# Side-chain replacements in a minibinder against a DUF1871 family protein

The target was a DUF1871 family protein from Gammaproteobacteria.

Target sequence: MNQLSTKQKSFYKEIARILWEEWDPIGVNDGDNQWNDEYDSYVPHTFKLALDNADASKIAKHLSTAIIQNMGLSSNPNHDLRVAQLITETKIKMLGS

Starting binder sequence: NDEGLSPEERAQRRRVARQILRVLRDYERRARALARELRESDDPDDRADLRRQIRRLQKYVIKYREVADMNDEQRALAREIMRILERAL

Folding the sequences together gives this model.
């Protein structure tokens, strides 16, 4: 993908917000929002999955894998699924499909 | 303690331990870089931003220690990271 539309750029930023505000598997978001980029390294692949029309289950598996493989933590599959569902719903809202 | 674990469970524990160590080594690298940058900065706004980044990293180390199943070596590394950050502030 050589160029992103305005709506796609906005969706990318919205994924970043969702990972910080809703996902936060380490628990570092205390409501200060001053430091909201901790999970930005996970946005590119999440965005690609969403643009490729991955369902919430596949996005949730990616999120769970990141928690386990990159952070060395136990995942919360139900929470990861809820976050993934929000991402797919947000994609439809912002991009139409 | 591996007592009662299957071979697969023991292997997973070792993988998790290596991943925790990688996360902590990354925090250590970031802590040393921030401390150096703060020592070298004369600009008040830059120094304020660097201090905010140091306090952010302290929060991350504290929270990570609460959620990760660390062994003694890993806990010692987390303490060293906190000392680096405290001395820099």
């Amino acid at each position: 993908m050589n160029q992103l539309s305005t709506k796609q750029k906005s969706f990318y930023k919205e994924i970043a917000r969702i990972l910080w505000e809703e996902w936060d598997p380490i628990g570092v978001n205390d409501g200060d929002n001053q430091w909201n980029d901790e999970y930005d390294s996970y946005v590119p692949h999440t965005f690609k999955l969403a643009l490729d029309n991955a369902d919430a289950s596949k996005i949730a598996k990616h999120l769970s894998t990141a928690i386990i493989q990159n952070m060395g933590l136990s995942s919360n599959p139900n929470h990861d699924l809820r976050v993934a569902q929000l991402i797919t719903e947000t994609k439809i809202k912002m991009l139409g499909s | 303690n591996d007592e009662g674990l299957s071979p697969e469970e023991r292997a997973q524990r070792r993988r998790v331990a290596r991943q925790i160590l990688r996360v902590l080594r990354d925090y250590e690298r970031r802590a040393r870089a921030l401390a150096r940058e703060l020592r070298e900065s004369d600009d008040p706004d830059d120094r304020a931003d660097l201090r905010r980044q140091i306090r952010r990293l302290q929060k991350y180390v504290i929270k990570y220690r609460e959620v990760a199943d660390m062994n003694d070596e890993q806990r010692a590394l987390a303490r060293e990271i906190m000392r680096i950050l405290e001395r820099a502030l």

All structures and binding effects were predicted by computation, and none was measured experimentally.

## Step 1: lysine in place of Arg55, leucine in place of Val67

In the starting binder, the first parent, Arg55 had no stable target contact and Val67 lay against target Leu73. Predicted affinity was essentially unchanged, and the parent was kept. Lys55 stayed out of contact, while Leu67 reached target Ile26 as well as Leu73, so this hydrophobic patch apparently had room for a larger aliphatic group.

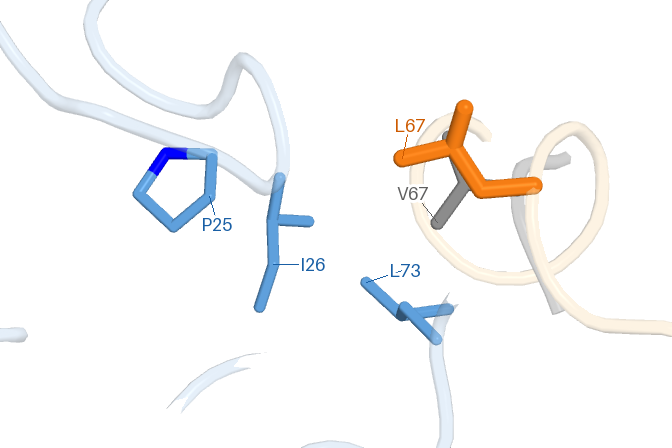
Leucine in place of Val67 (old side chain gray, new orange), with target Pro25, Ile26 and Leu73 in blue. Dashes in these pictures mark polar contacts in a single prediction; the text counts only contacts that most of the models share.

## Step 2: asparagine in place of Tyr60

Binder Tyr60 rested on target Val28 and Glu38. The variant was about as likely to bind, by the model, and was not adopted. Asn60 still met Val28 and hydrogen-bonded to Glu38, suggesting that the aromatic ring was dispensable.

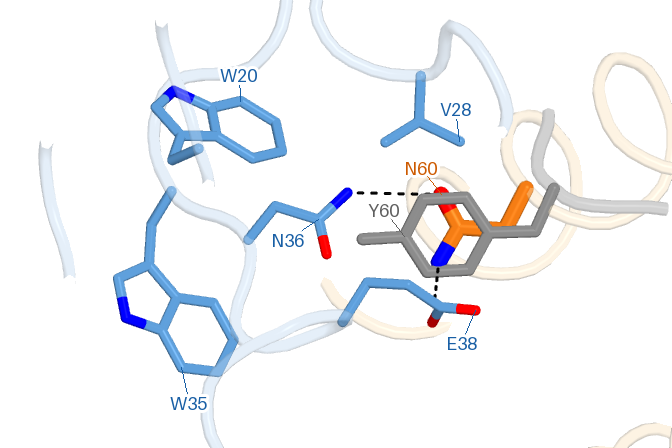
Asparagine in place of Tyr60, near target Val28, Trp35 and Glu38.

## Step 3: arginine in place of Gln12, glutamate in place of Lys59

Binder Gln12 grazed target Ile68, and Lys59 formed a salt bridge with target Asp30. Predicted affinity fell sharply, so the parent stayed. No reliable pose emerged. Glu59 may have been repelled by Asp30, although neither replacement was tested alone.

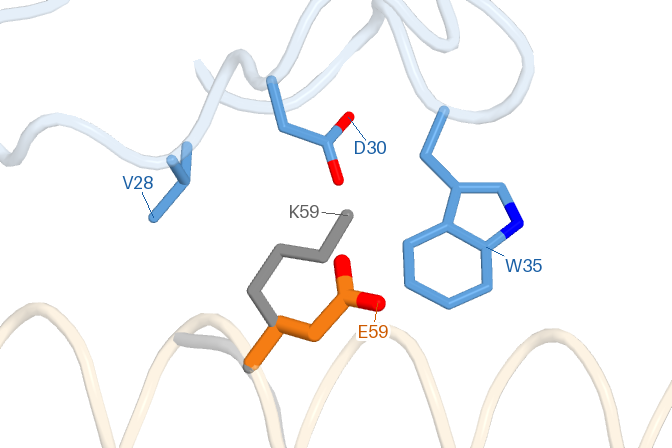
Glutamate in place of Lys59, overlaid on the parent's pose near target Val28, Asp30 and Trp35.

## Step 4: leucine in place of Arg52

Binder Arg52 only brushed target Gln34 and Trp35. The replacement made little difference to predicted affinity and was left behind. Leu52 lightly touched Gln34, consistent with a peripheral position.

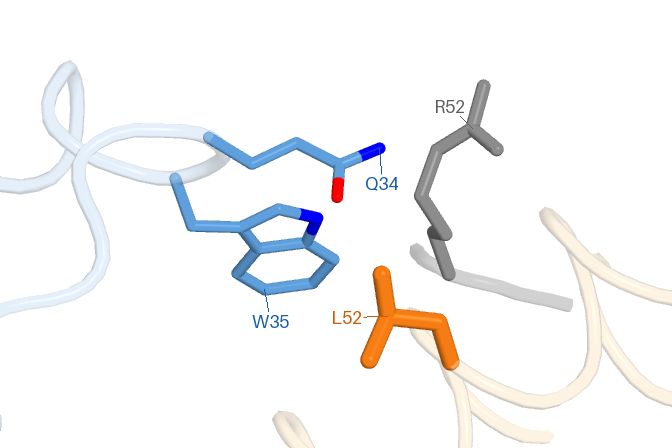
Leucine in place of Arg52, beside target Gln34 and Trp35.

## Step 5: leucine in place of Gln19, asparagine in place of Tyr64

Binder Gln19 lay against target Gln69, while Tyr64 contacted target Ile26 and Leu73 and hydrogen-bonded to the Met71 backbone. By the model, this variant was far less likely to bind, and it was discarded. Its placement was uncertain. Asparagine was probably too short and polar to substitute for the tyrosine, but Leu19 may also have contributed.

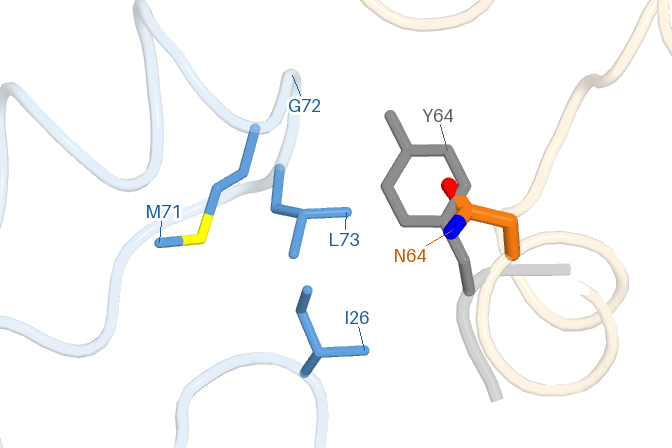
Asparagine in place of Tyr64, overlaid on the parent's pose near target Ile26, Met71 and Leu73.

## Step 6: leucine in place of Gln19, tyrosine in place of Val67

In the parent, Gln19 met target Gln69 and Val67 met target Leu73. Predicted affinity was much lower, and the pair was dropped. The model found no convincing pose. Tyrosine may have crowded a site that accepted leucine, though its effect could not be separated from that of Leu19.

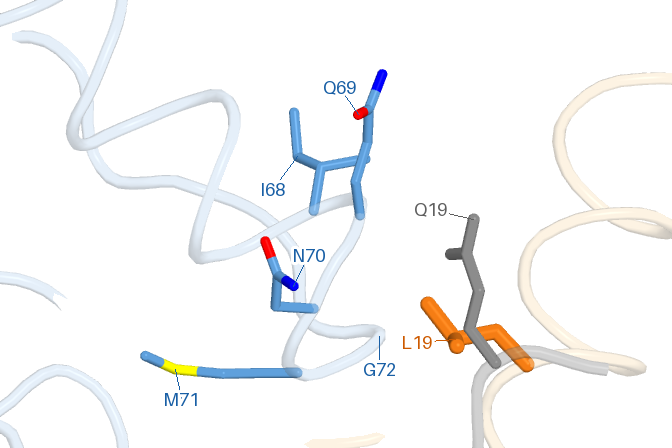
Leucine in place of Gln19, with target Ile68 through Gly72.

## Step 7: leucine in place of Gln19, glutamate in place of Arg56

Binder Gln19 touched target Gln69, and Arg56 lay on target Trp35. The parent was retained because the variant had lower predicted affinity. The binding geometry was again unresolved. Glu56 may have suited this acidic region poorly, but Leu19, common to steps 5 to 7 and never tested alone, was also a possible cause.

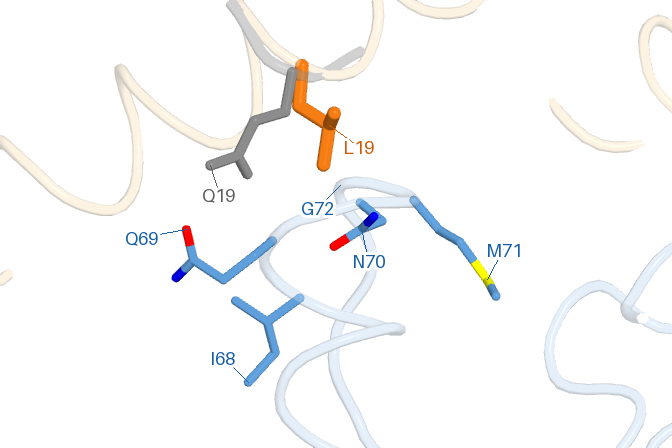
Leucine in place of Gln19, overlaid on the parent's pose near target Ile68 through Gly72.

## Step 8: leucine in place of Tyr64

Binder Tyr64 combined packing against target Ile26 and Leu73 with a hydrogen bond to the Met71 backbone. This single replacement made binding much less likely, by the model, and was rejected. No dependable pose remained. Hydrophobicity alone seemed insufficient, since leucine lacks both the ring and the hydroxyl of tyrosine.

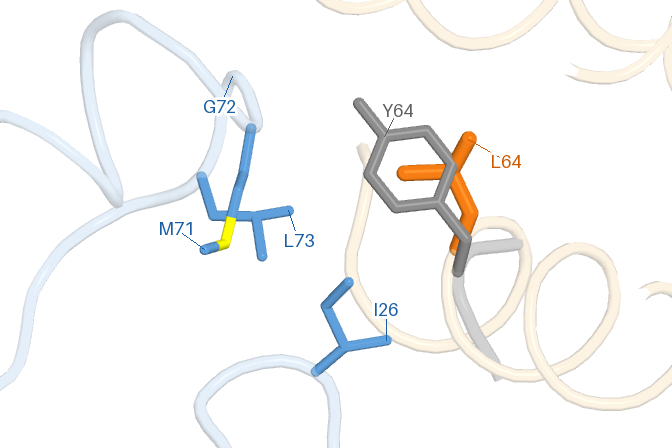
Leucine in place of Tyr64, overlaid on the parent's pose near target Ile26, Met71 and Leu73.

## Step 9: arginine in place of Gln19

Binder Gln19 leaned on target Gln69. Predicted affinity rose, and the variant became the parent. Arg19 extended across target Ile68, Gln69 and Gly72, so its long, flexible chain probably fitted this helix end more fully.

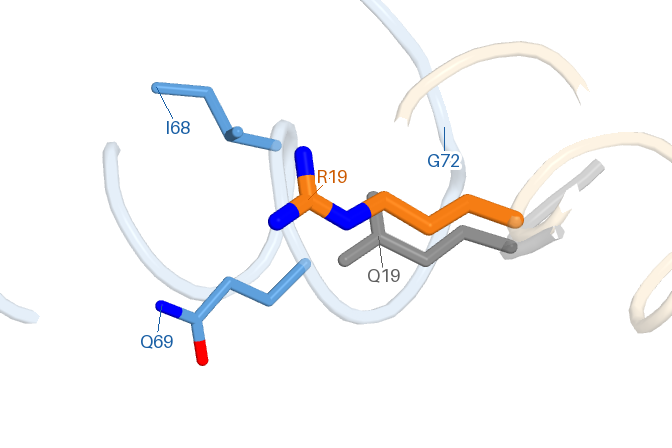
Arginine in place of Gln19, with target Ile68, Gln69 and Gly72.

## Step 10: lysine in place of Arg56

In the new parent, Arg56 contacted target Trp35 and formed a salt bridge with target Asp37. The lysine variant was less likely to bind, by the model, and was set aside. Lys56 preserved both interactions, so the contacts did not explain the decline.

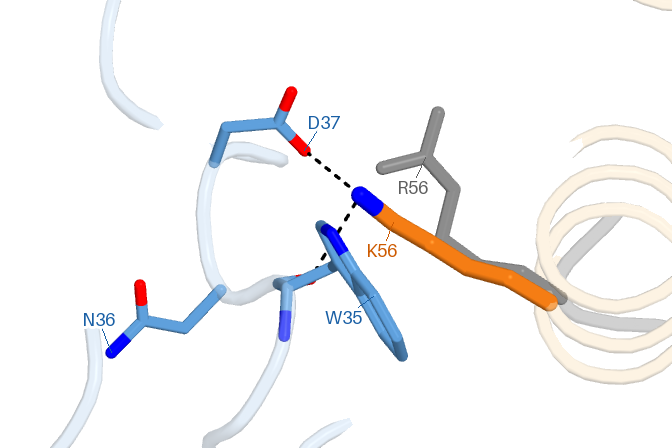
Lysine in place of Arg56, near target Trp35, Asn36 and Asp37.

## Step 11: glutamine in place of Lys63, serine in place of Val67

Binder Lys63 lay along target Gly27 and Val28, and Val67 against target Leu73. A large drop in predicted affinity left the parent in place. The variant could not be positioned reliably. Together, the replacements probably withdrew nonpolar surface from the target's hydrophobic loop residues.

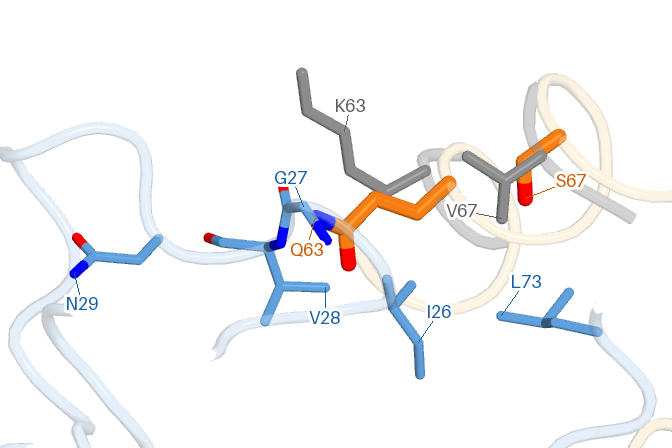
Glutamine in place of Lys63 and serine in place of Val67, overlaid on the parent's pose near target Ile26, Gly27, Val28 and Leu73.

## Step 12: serine in place of Arg19

Binder Arg19 spanned target Ile68, Gln69 and Gly72. Predicted affinity held roughly steady, and arginine was retained. Ser19 hydrogen-bonded to the Gln69 backbone and binder Val16 gained contact with Gly72, while binder Arg56 lost its salt bridge to target Asp37. The new interactions may have offset the losses, suggesting that length was not essential at position 19.

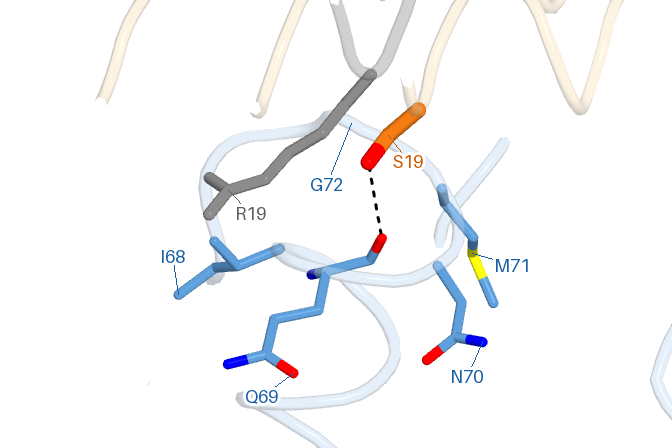
Serine in place of Arg19, with target Ile68 through Gly72.

## Step 13: methionine in place of Arg65, asparagine in place of Gln74

Neither binder residue, in the second and third helices respectively, contacted the target consistently. The model rated the variant more likely to bind, and both replacements were carried forward. The new residues also stayed off the interface, leaving the gain unexplained by contacts.

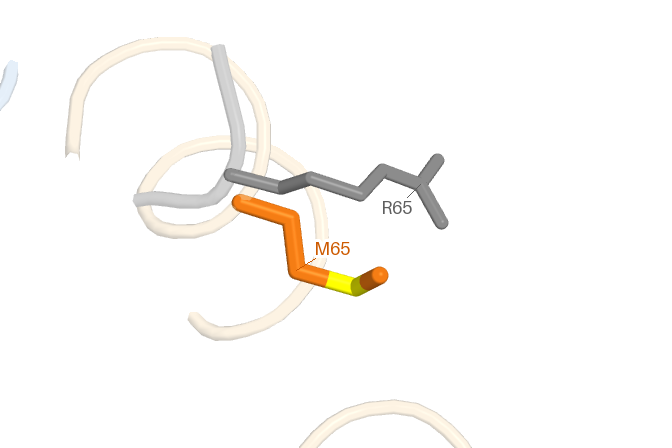
Methionine in place of Arg65, with no target residue close enough to be drawn.

## Step 14: valine in place of Arg22, phenylalanine in place of Arg56

In this parent, Arg22 hydrogen-bonded to the backbone of target Gln69, and Arg56 had no persistent contact. Predicted affinity was lower, and neither replacement was kept. Phe56 settled against target Gln34 and Trp35, but Val22 made no stable contact. The lost hydrogen bond may have outweighed the added packing.

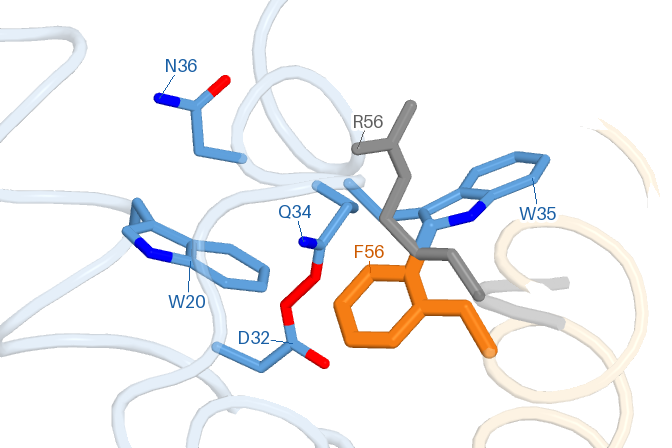
Phenylalanine in place of Arg56, near target Gln34 and Trp35.

## Step 15: leucine in place of Ile20, isoleucine in place of Val23

Binder Ile20 sat against target Gly72, and Val23 against target Met71. Binding became far less likely, by the model, so the parent stood. Ile23 still met Met71, but Leu20 left Gly72 and only skimmed Met71. Binder Arg19 lost target Ile68 and binder Arg30 lost its salt bridge to target Glu38, although Arg19 and Lys59 gained hydrogen bonds to the target backbone. These conservative changes apparently disturbed a close steric fit.

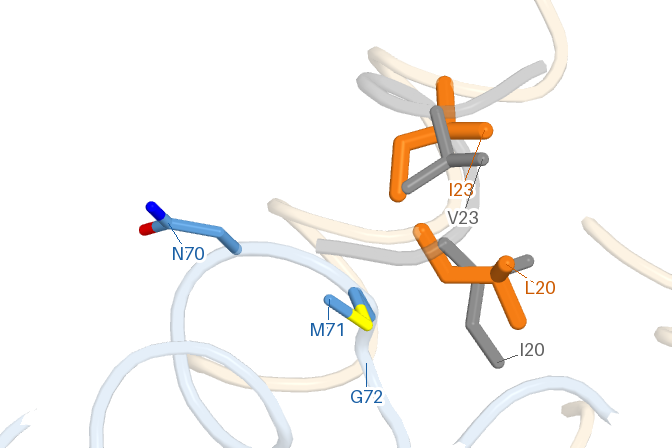
Leucine in place of Ile20 and isoleucine in place of Val23, with target Asn70, Met71 and Gly72.

## Step 16: tyrosine in place of Arg19

Binder Arg19 contacted target Ile68 and Gln69 in the current parent. Predicted affinity dropped steeply, and the variant was abandoned. The pose shifted, with Tyr19 hydrogen-bonding to target Tyr42 and lying against Tyr42, Asn70 and Met71. Binder Gln12 and Val16 gained contacts, but Ile20, Val23 and Arg30 lost theirs. The rigid ring seemed to find a different niche at the expense of the original fit.

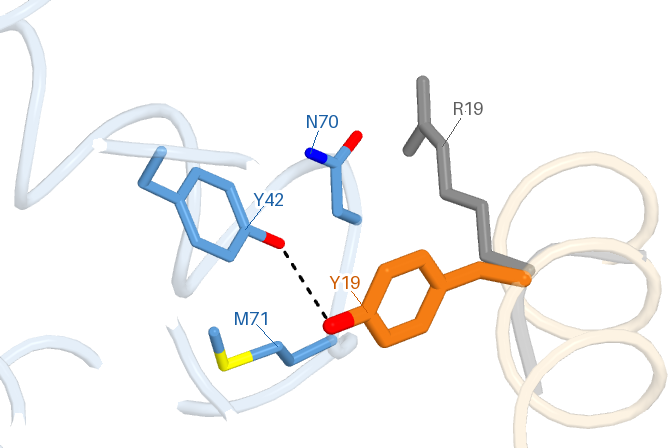
Tyrosine in place of Arg19, with the parent overlaid on the new pose near target Tyr42, Asn70 and Met71.

## Step 17: valine in place of Tyr60

Binder Tyr60 still rested on target Val28 and Glu38. Predicted affinity was higher, and the replacement was adopted. Val60 kept both contacts, while binder Arg19, Lys59 and Val67 gained packing against target Gly72, Val28 and Ile26, respectively. Because asparagine had brought no gain in an earlier parent, the benefit may have required a side chain both compact and nonpolar.

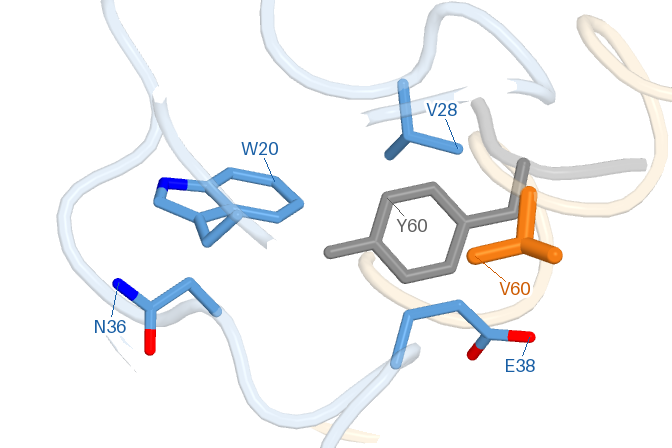
Valine in place of Tyr60, near target Trp20, Val28 and Glu38.

## The final design

The best design carried Arg19, Val60, Met65 and Asn74. Its interface was modelled with confidence, and its predicted affinity was much higher than that of the starting binder.

Final binder sequence: NDEGLSPEERAQRRRVARRILRVLRDYERRARALARELRESDDPDDRADLRRQIRRLQKVVIKYMEVADMNDENRALAREIMRILERAL

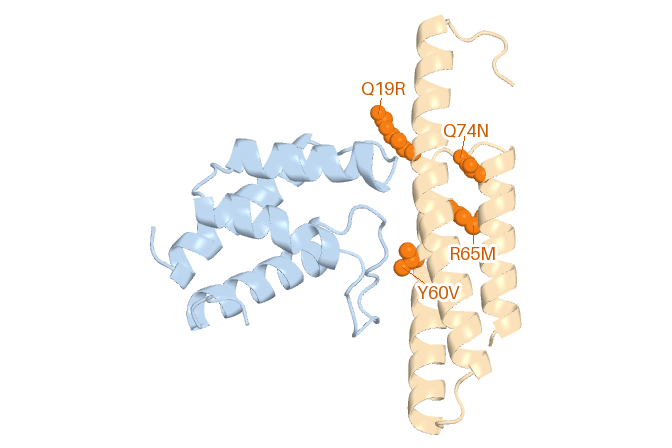
The final complex, with the target pale blue, the binder pale orange and side chains that differ from the start as orange spheres.

## What the predictions favored

On the binder's second helix, the predictions favored tyrosine at position 64, packed against target Ile26, Met71 and Leu73 and hydrogen-bonded to the Met71 backbone. Valine or leucine suited position 67, and compact, nonpolar valine suited position 60 beside target Val28. Lys63 lay along target Gly27 and Val28, while Lys59 paired with target Asp30.

On the first helix, they favored retaining Ile20 and Val23 against target Gly72 and Met71, with arginine or serine at position 19. Arg22 supplied a hydrogen bond to the target Gln69 backbone, and Arg30 a salt bridge to target Glu38.

The predictions argued against leucine at position 64, tyrosine at 19 and lysine at 56. Evidence from paired replacements, which was less specific, also discouraged acidic residues at 56 and 59, leucine at 19, tyrosine or serine at 67, and reshaping the aliphatic side chains at 20 and 23.